Client: The target is a beta/gamma crystallin 'Greek key' domain-containing protein from Streptomyces, possibly just one domain of it.

Target sequence: MKNLRKALAVAVAAAALCTTFATPAHAGRGSFAYRVDGWFEVFEIHDPEDGRCYNTLLGEAHGPANHTDRVAVLHRGTDCHDGAIVTFVEPGQWAPDHFGSVRFLVR

Starting antibody Fv: VH: QVQLVQSGAEVKKPGASVKVSCKASGYTFTDLLLHWVRQAPGQGLEWMGNILFNEYYINYAEKFKNRVTMTRDTSISTAYMELSRLRSDDTAVYYCARRGREDADYYWGQGTLVTVSS VL: DIVMTQSPLSLPVTPGEPASISCRSSQNLLDPFGDNFLEWYLQKPGQSPQLLIYKASNRASGVPDRFSGSGSGTDFTLKISRVEAEDVGVYYCFQSLQSPRTFGQGTKVEIK

Here is the predicted structure of the unmutated complex.
Amino acid sequence: MKNLRKALAVAVAAAALCTTFATPAHAGRGSFAYRVDGWFEVFEIHDPEDGRCYNTLLGEAHGPANHTDRVAVLHRGTDCHDGAIVTFVEPGQWAPDHFGSVRFLVR
Amino acid sequence: QVQLVQSGAEVKKPGASVKVSCKASGYTFTDLLLHWVRQAPGQGLEWMGNILFNEYYINYAEKFKNRVTMTRDTSISTAYMELSRLRSDDTAVYYCARRGREDADYYWGQGTLVTVSS
Amino acid sequence: DIVMTQSPLSLPVTPGEPASISCRSSQNLLDPFGDNFLEWYLQKPGQSPQLLIYKASNRASGVPDRFSGSGSGTDFTLKISRVEAEDVGVYYCFQSLQSPRTFGQGTKVEIK
Repeated sequence: MKNLRKALAVAVAAAALCTTFATPAHAGRGSFAYRVDGWFEVFEIHDPEDGRCYNTLLGEAHGPANHTDRVAVLHRGTDCHDGAIVTFVEPGQWAPDHFGSVRFLVR
Repeated sequence: QVQLVQSGAEVKKPGASVKVSCKASGYTFTDLLLHWVRQAPGQGLEWMGNILFNEYYINYAEKFKNRVTMTRDTSISTAYMELSRLRSDDTAVYYCARRGREDADYYWGQGTLVTVSS
Repeated sequence: DIVMTQSPLSLPVTPGEPASISCRSSQNLLDPFGDNFLEWYLQKPGQSPQLLIYKASNRASGVPDRFSGSGSGTDFTLKISRVEAEDVGVYYCFQSLQSPRTFGQGTKVEIK
């Protein structure tokens, strides 16, 4: 049985201090590509929002290639927990690592 | 076995919109990543974008991003591609094609001819 | 965008003889785990495309063993060891590594 989870149905929980006049989120430019175990397809995150956690689609991911202008922080498991950092992937680089979530640093 | 059945041919005027449907039948609807590809008469194949049925995941080719909308209705296993502000060079056969988990085969719909003429 | 360049664009063949189609990508299609995100399709006259080869060298289900794919990185080849009349149509290479996914221009194979 496949456990399907919404990638980020995360309500704006971290935005508890946001006002009604909040500016649009800042985002990187480009794409972050990864594979999902058991799929032949490559999945992509385009123009990722700074600081937003992206849970990988459809299961555990691996082999990310960072074609964005932001540093990507790979995490084990979902929800980008601070104690679960796998590695950092610089713009233009890739990593062999498995991961469950990713966030992108402000530059 | 998954089959993809597309809506019938359409004739449109410039400036109109067209919405092509693609109904998937078979066992595994939750593992469906659907691609849209078009082919102008006598020309090669051109990828337009893809959409995942079981999670909200859509990619558009930059060329079409401001004119294309891809949607799905999982209750009837149907995907849609809508192209707006049609021009004569949008005349093409539009295909849906799908790939699933661990399934190397692509399954292609039969194609939908959209003719844009004044 | 990754540009896919096929050669030749027209390939007249004699039945029973071999045929070879080249495809070159503007960027490396090999991922870190050794998979090439390169596919070959055949579109027979009046039909939808059909997958022949995936990951550069693996035949899709039901594809005869006279079809083979080779190459890695940026340089790929489709070979037909002995062309049959049913093999006529347009052959496309296709990269599935990144958006936009892109096709080669096509190679029309026809009986001369």

How does it sit?

Consultant: Nothing here has been made or assayed, so structures and outcomes alike are predictions. Numbering runs sequentially along each chain, and residues not marked heavy or light are the target's.

The heavy chain covers the loop from Asp37 to Glu41, along with Phe43, Leu57 and Leu58. Heavy His35 and heavy Tyr106 hydrogen-bond to Glu41. Light Asp31 and light Asp35 form salt bridges with Arg35, while light CDR3 holds Glu44.

Client: What does heavy Asp31Glu do in CDR1?

Consultant: It ranks about level with the start, our baseline. The aspartate only grazes Trp39, whereas the longer glutamate reaches Leu58. Elsewhere, heavy Leu52 picks up Leu57 and heavy Arg101 loses its hydrogen bond to the Asp37 backbone, so the changes may cancel.

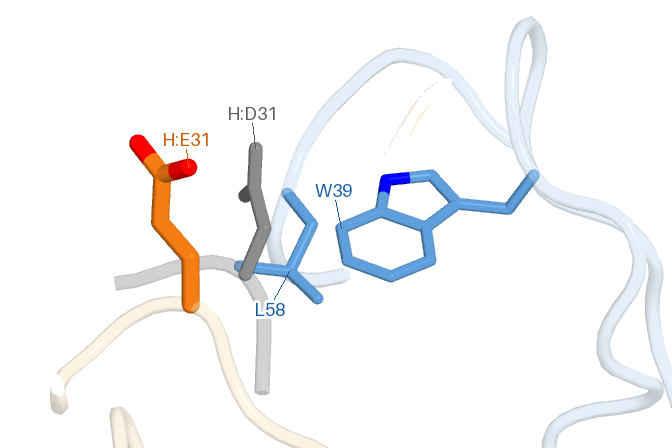
Heavy Asp31Glu near Trp39 and Leu58, with the old side chain gray, the new one orange and target residues blue. Only one of the repeated predictions is pictured each time, with dashes for its possible hydrogen bonds; only those that persist from model to model count as bonds in the text.

Client: And heavy Tyr57Asp, in CDR2?

Consultant: It is predicted to be tolerated, without improving on the baseline. The tyrosine lies against Phe43 and Leu57 and hydrogen-bonds to the Glu44 backbone; aspartate hardly reaches the target. The pose shifts, and new light-chain packing on Phe40 may compensate.

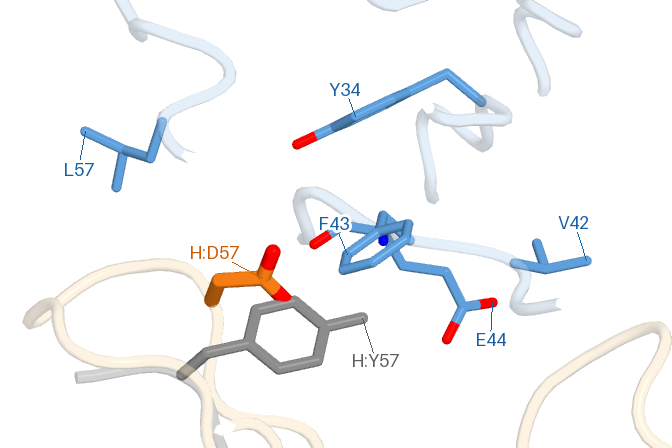
Heavy Tyr57Asp with Tyr34, Val42, Phe43, Glu44 and Leu57.

Client: What about heavy Glu102Phe, in CDR3?

Consultant: The ranking is essentially unchanged. Glutamate rests on Gly38 and shares a backbone-to-backbone hydrogen bond with it, while phenylalanine merely brushes that residue. The ring finds no surface to cover, and the contacts don't explain why the lost bond costs so little.

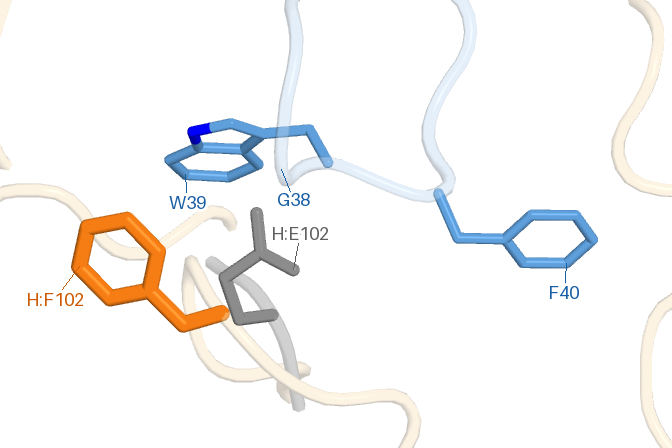
Heavy Glu102Phe beside Gly38, Trp39 and Phe40.

Client: How does light Ser99Glu fare in CDR3?

Consultant: It is a large predicted loss. Serine hydrogen-bonds to Glu44 through both backbone and side chain. The mutant has no reliable pose, so its contacts are unknown, but a longer, negative side chain would plausibly crowd and repel Glu44.

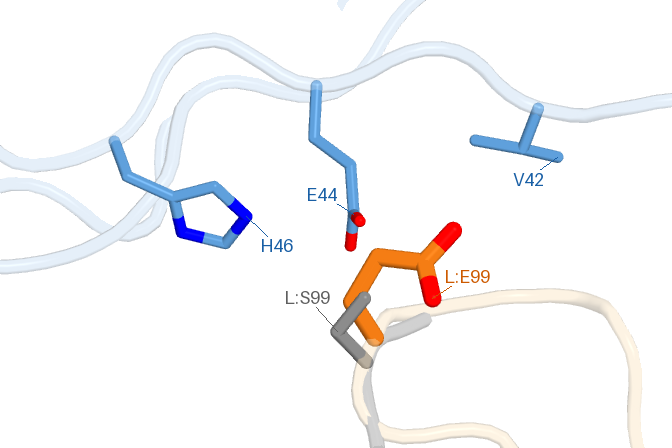
Light Ser99Glu laid onto the baseline pose, with Val42, Glu44 and His46.

Client: What happens with light Phe37Leu, in CDR1?

Consultant: The modelled interaction gets weaker. Phenylalanine sits against Arg35 and Val42, and leucine scarcely meets either. The pose shifts, and heavy Leu52 and heavy Arg101 lose contacts with Leu58. A flat ring probably fills this space better than a branched side chain.

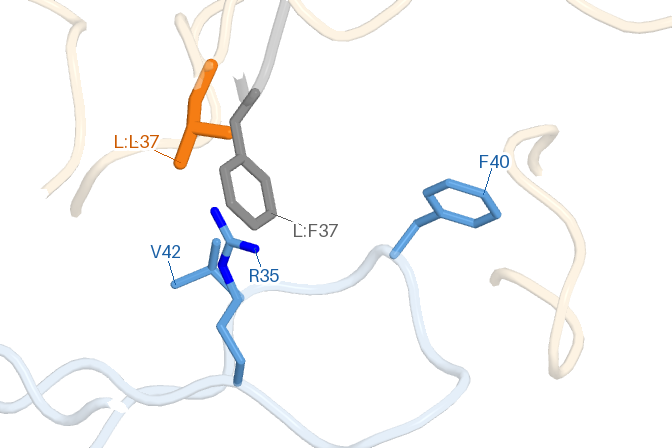
Light Phe37Leu with Arg35, Phe40 and Val42.

Client: And light Phe37Tyr?

Consultant: That also ranks worse. Tyrosine keeps the Val42 contact but comes off Arg35, and light Asp35 loses its salt bridge to that arginine. Both replacements give up packing on Arg35, which suggests the site needs phenylalanine's particular fit, with even an added hydroxyl disturbing it.

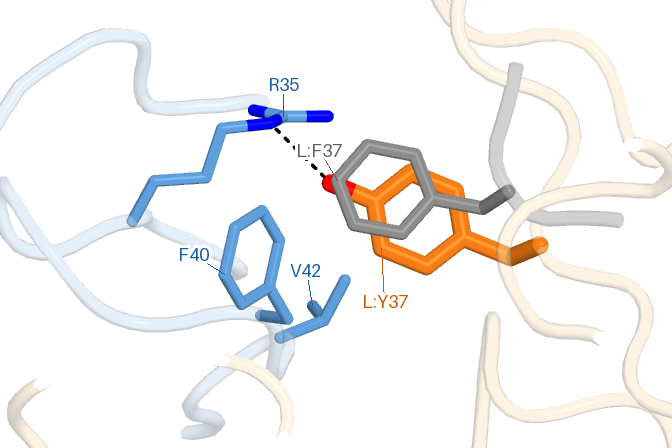
Light Phe37Tyr with Arg35, Phe40 and Val42.

Client: What of light Arg101Tyr, in CDR3?

Consultant: It is computed to be unfavorable. Tyrosine preserves the arginine's hydrogen bond to the Val42 backbone but cannot replace its salt bridge with Glu44. Heavy Asn59 gains a hydrogen bond to Glu44, yet a neutral partner seems a poor substitute for a positive charge.

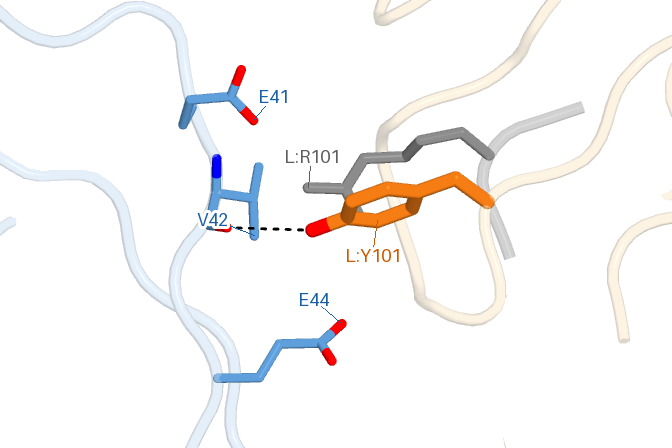
Light Arg101Tyr with Glu41, Val42 and Glu44.

Client: How about light Phe33Glu, in CDR1?

Consultant: It is a predicted gain and becomes the baseline. Phenylalanine lies against His62, Gly63 and Pro96. Glutamate instead forms a salt bridge with Arg35, hydrogen-bonds to His62 and touches Trp94. This patch apparently rewards charge pairing and hydrogen bonding more than a hydrophobic cover.

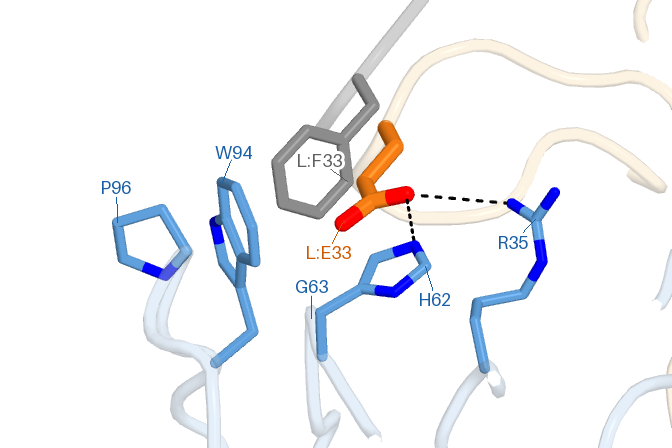
Light Phe33Glu with Arg35, His62, Gly63, Trp94 and Pro96.

Client: On that baseline, what does heavy Gly100Ala do in CDR3?

Consultant: It is computed to be neutral, so glycine stays. Glycine skims Trp39 and Phe40, and alanine skims only Trp39. The methyl adds no real packing, and light Glu33 slips off Trp94 without evident cost.

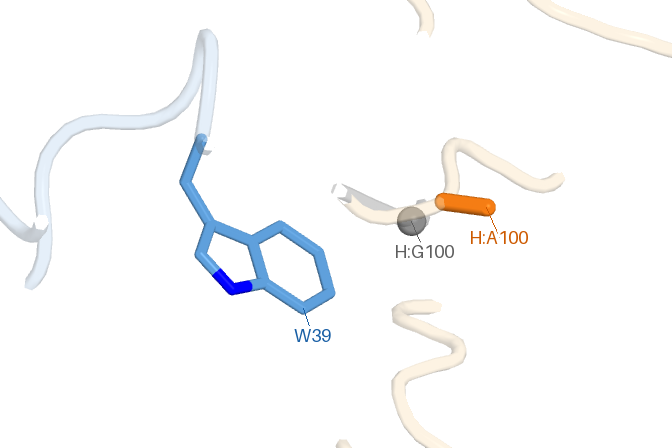
Heavy Gly100Ala next to Trp39.

Client: And heavy Asp31Trp?

Consultant: It ranks about the same. Where aspartate just grazes Trp39 and Leu58, the indole packs against both and against Leu57. However, heavy Glu102 loses its backbone bond to Gly38, and the extra hydrophobic contact brings no net benefit.

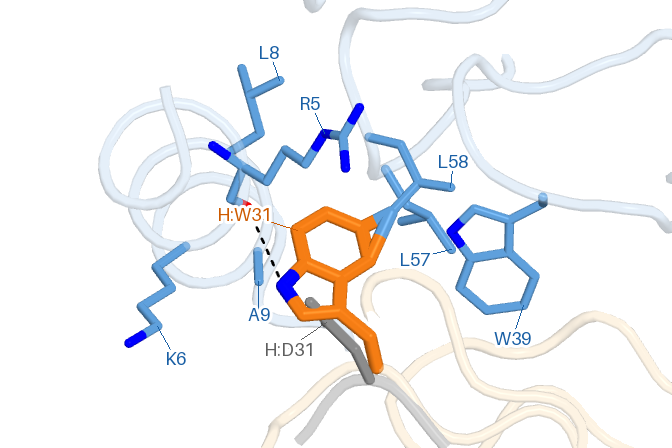
Heavy Asp31Trp, with the old binder laid onto the new pose, showing Trp39, Leu57, Leu58 and nearby N-terminal target residues.

Client: What about heavy Asp31Tyr?

Consultant: There is no clear predicted gain or loss, and aspartate stays. Tyrosine turns its marginal contacts into packing on Trp39 and Leu57. Since glutamate, tryptophan and tyrosine all add contact without improving the ranking, this position probably contributes little.

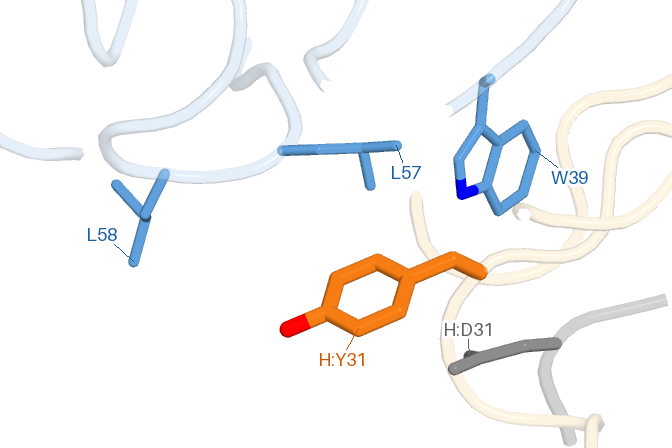
Heavy Asp31Tyr with Trp39, Leu57 and Leu58.

Client: What does heavy Ala104Pro do in CDR3?

Consultant: The modelled interaction gets stronger, and this mutant is the new baseline. Both residues pack on Phe40, so the visible differences lie elsewhere. Heavy Arg99 gains a hydrogen bond to the Phe40 backbone, heavy Asn59 to His46, and light Glu33 to the Gly63 backbone, though it leaves Trp94. Proline restricts the backbone and may hold the loop in a shape that fits.

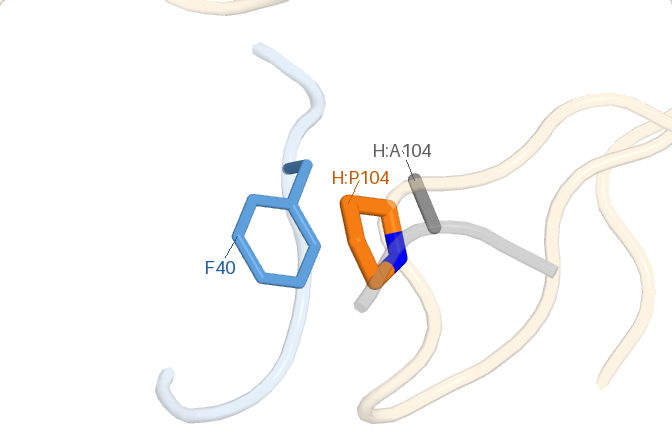
Heavy Ala104Pro beside Phe40, with the old binder laid onto the new pose.

Client: And heavy Pro104Arg from there?

Consultant: That is predicted to be damaging, so proline remains. Arginine gives up the Phe40 packing and finds no stable partner. Its neighbors suffer too: heavy Arg99 loses packing on Glu41, and heavy Arg101 and heavy Glu102 lose contacts with Gly38. A compact, nonpolar residue seems to seat this loop better than a long, charged one.

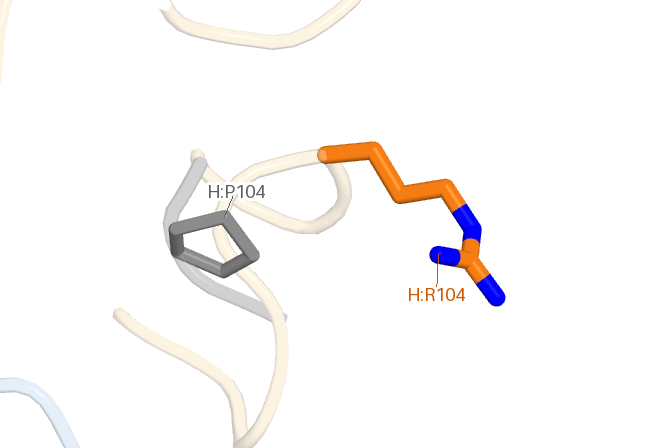
Heavy Pro104Arg, with the old binder laid onto the new pose and no target residue near enough to draw.

Client: How does heavy Glu102Asp compare?

Consultant: It is predicted to be tolerated but no better, so the baseline stands. Both acids make the same backbone hydrogen bond with Gly38. Together with the phenylalanine mutant, this suggests the side chain matters little here.

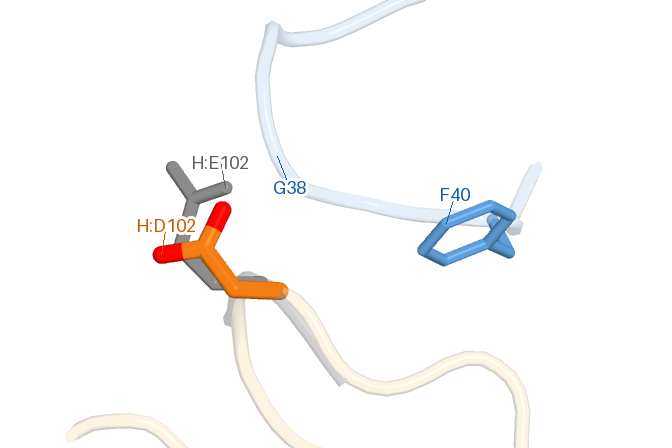
Heavy Glu102Asp with Gly38 and Phe40.

Client: What about heavy Gly100Ala with the proline in place?

Consultant: Again the ranking hardly moves, and glycine is kept. Glycine now brushes Gly38 and Trp39, and alanine only Trp39. This time light Glu33 regains Trp94, so that contact appears to come and go with little consequence.

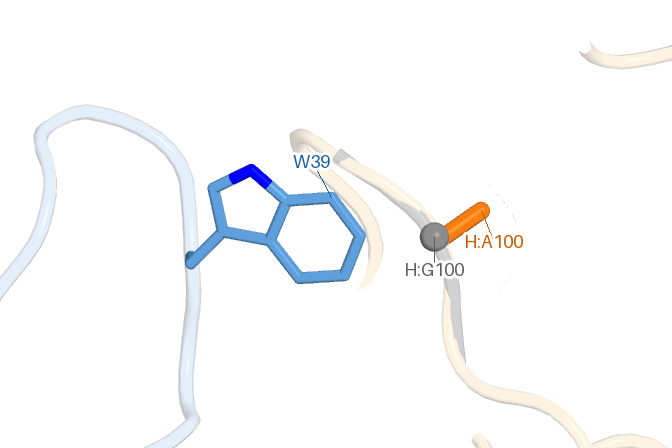
Heavy Gly100Ala near Trp39, with the old binder laid onto the new pose.

Client: And heavy Leu33His, in CDR1?

Consultant: It ranks worse than the baseline. Leucine packs on Trp39 and Glu41. Histidine hydrogen-bonds to Glu41 and touches Phe43 but leaves Trp39, while heavy Leu52 comes away from Leu57 and Leu58. Glu41 already has polar partners, so another probably doesn't repay the lost hydrophobic packing.

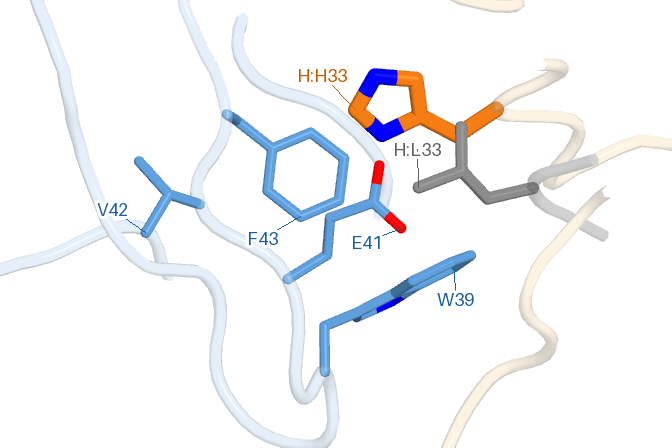
Heavy Leu33His with Trp39, Glu41, Val42 and Phe43.

Client: Which design comes out best overall?

Consultant: The one carrying light Phe33Glu + heavy Ala104Pro. It ranks far better than the start, and its predicted interface is confident.

Final sequence: VH: QVQLVQSGAEVKKPGASVKVSCKASGYTFTDLLLHWVRQAPGQGLEWMGNILFNEYYINYAEKFKNRVTMTRDTSISTAYMELSRLRSDDTAVYYCARRGREDPDYYWGQGTLVTVSS VL: DIVMTQSPLSLPVTPGEPASISCRSSQNLLDPEGDNFLEWYLQKPGQSPQLLIYKASNRASGVPDRFSGSGSGTDFTLKISRVEAEDVGVYYCFQSLQSPRTFGQGTKVEIK

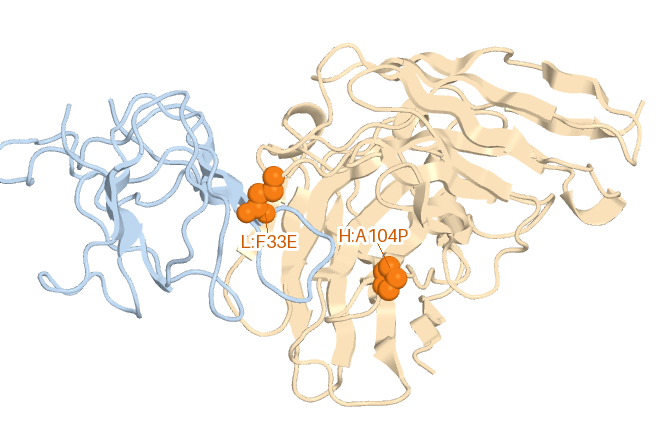
The whole final complex, with the target pale blue, the binder pale orange and the side chains that differ from the start as orange spheres.

Client: So what does this target want from a binder?

Consultant: The predictions favor matching its charges. Arg35 takes acidic partners, with light Glu33 joining light Asp31 and light Asp35, and packs against light Phe37. Glu44 suits a small hydrogen-bonding residue, light Ser99, and a positive one, light Arg101. Glu41 is held by heavy His35, heavy Arg99 and heavy Tyr106, though none of those is varied here.

They also favor nonpolar packing on the central loop: heavy Leu33 against Trp39, and a compact, rigid heavy Pro104 against Phe40. Heavy positions 31, 57, 100 and 102 accept the edits tried but gain nothing.

The changes to avoid, by these predictions, are glutamate at light 99, losing the charge at light 101, leucine or tyrosine at light 37, histidine at heavy 33 and arginine at heavy 104.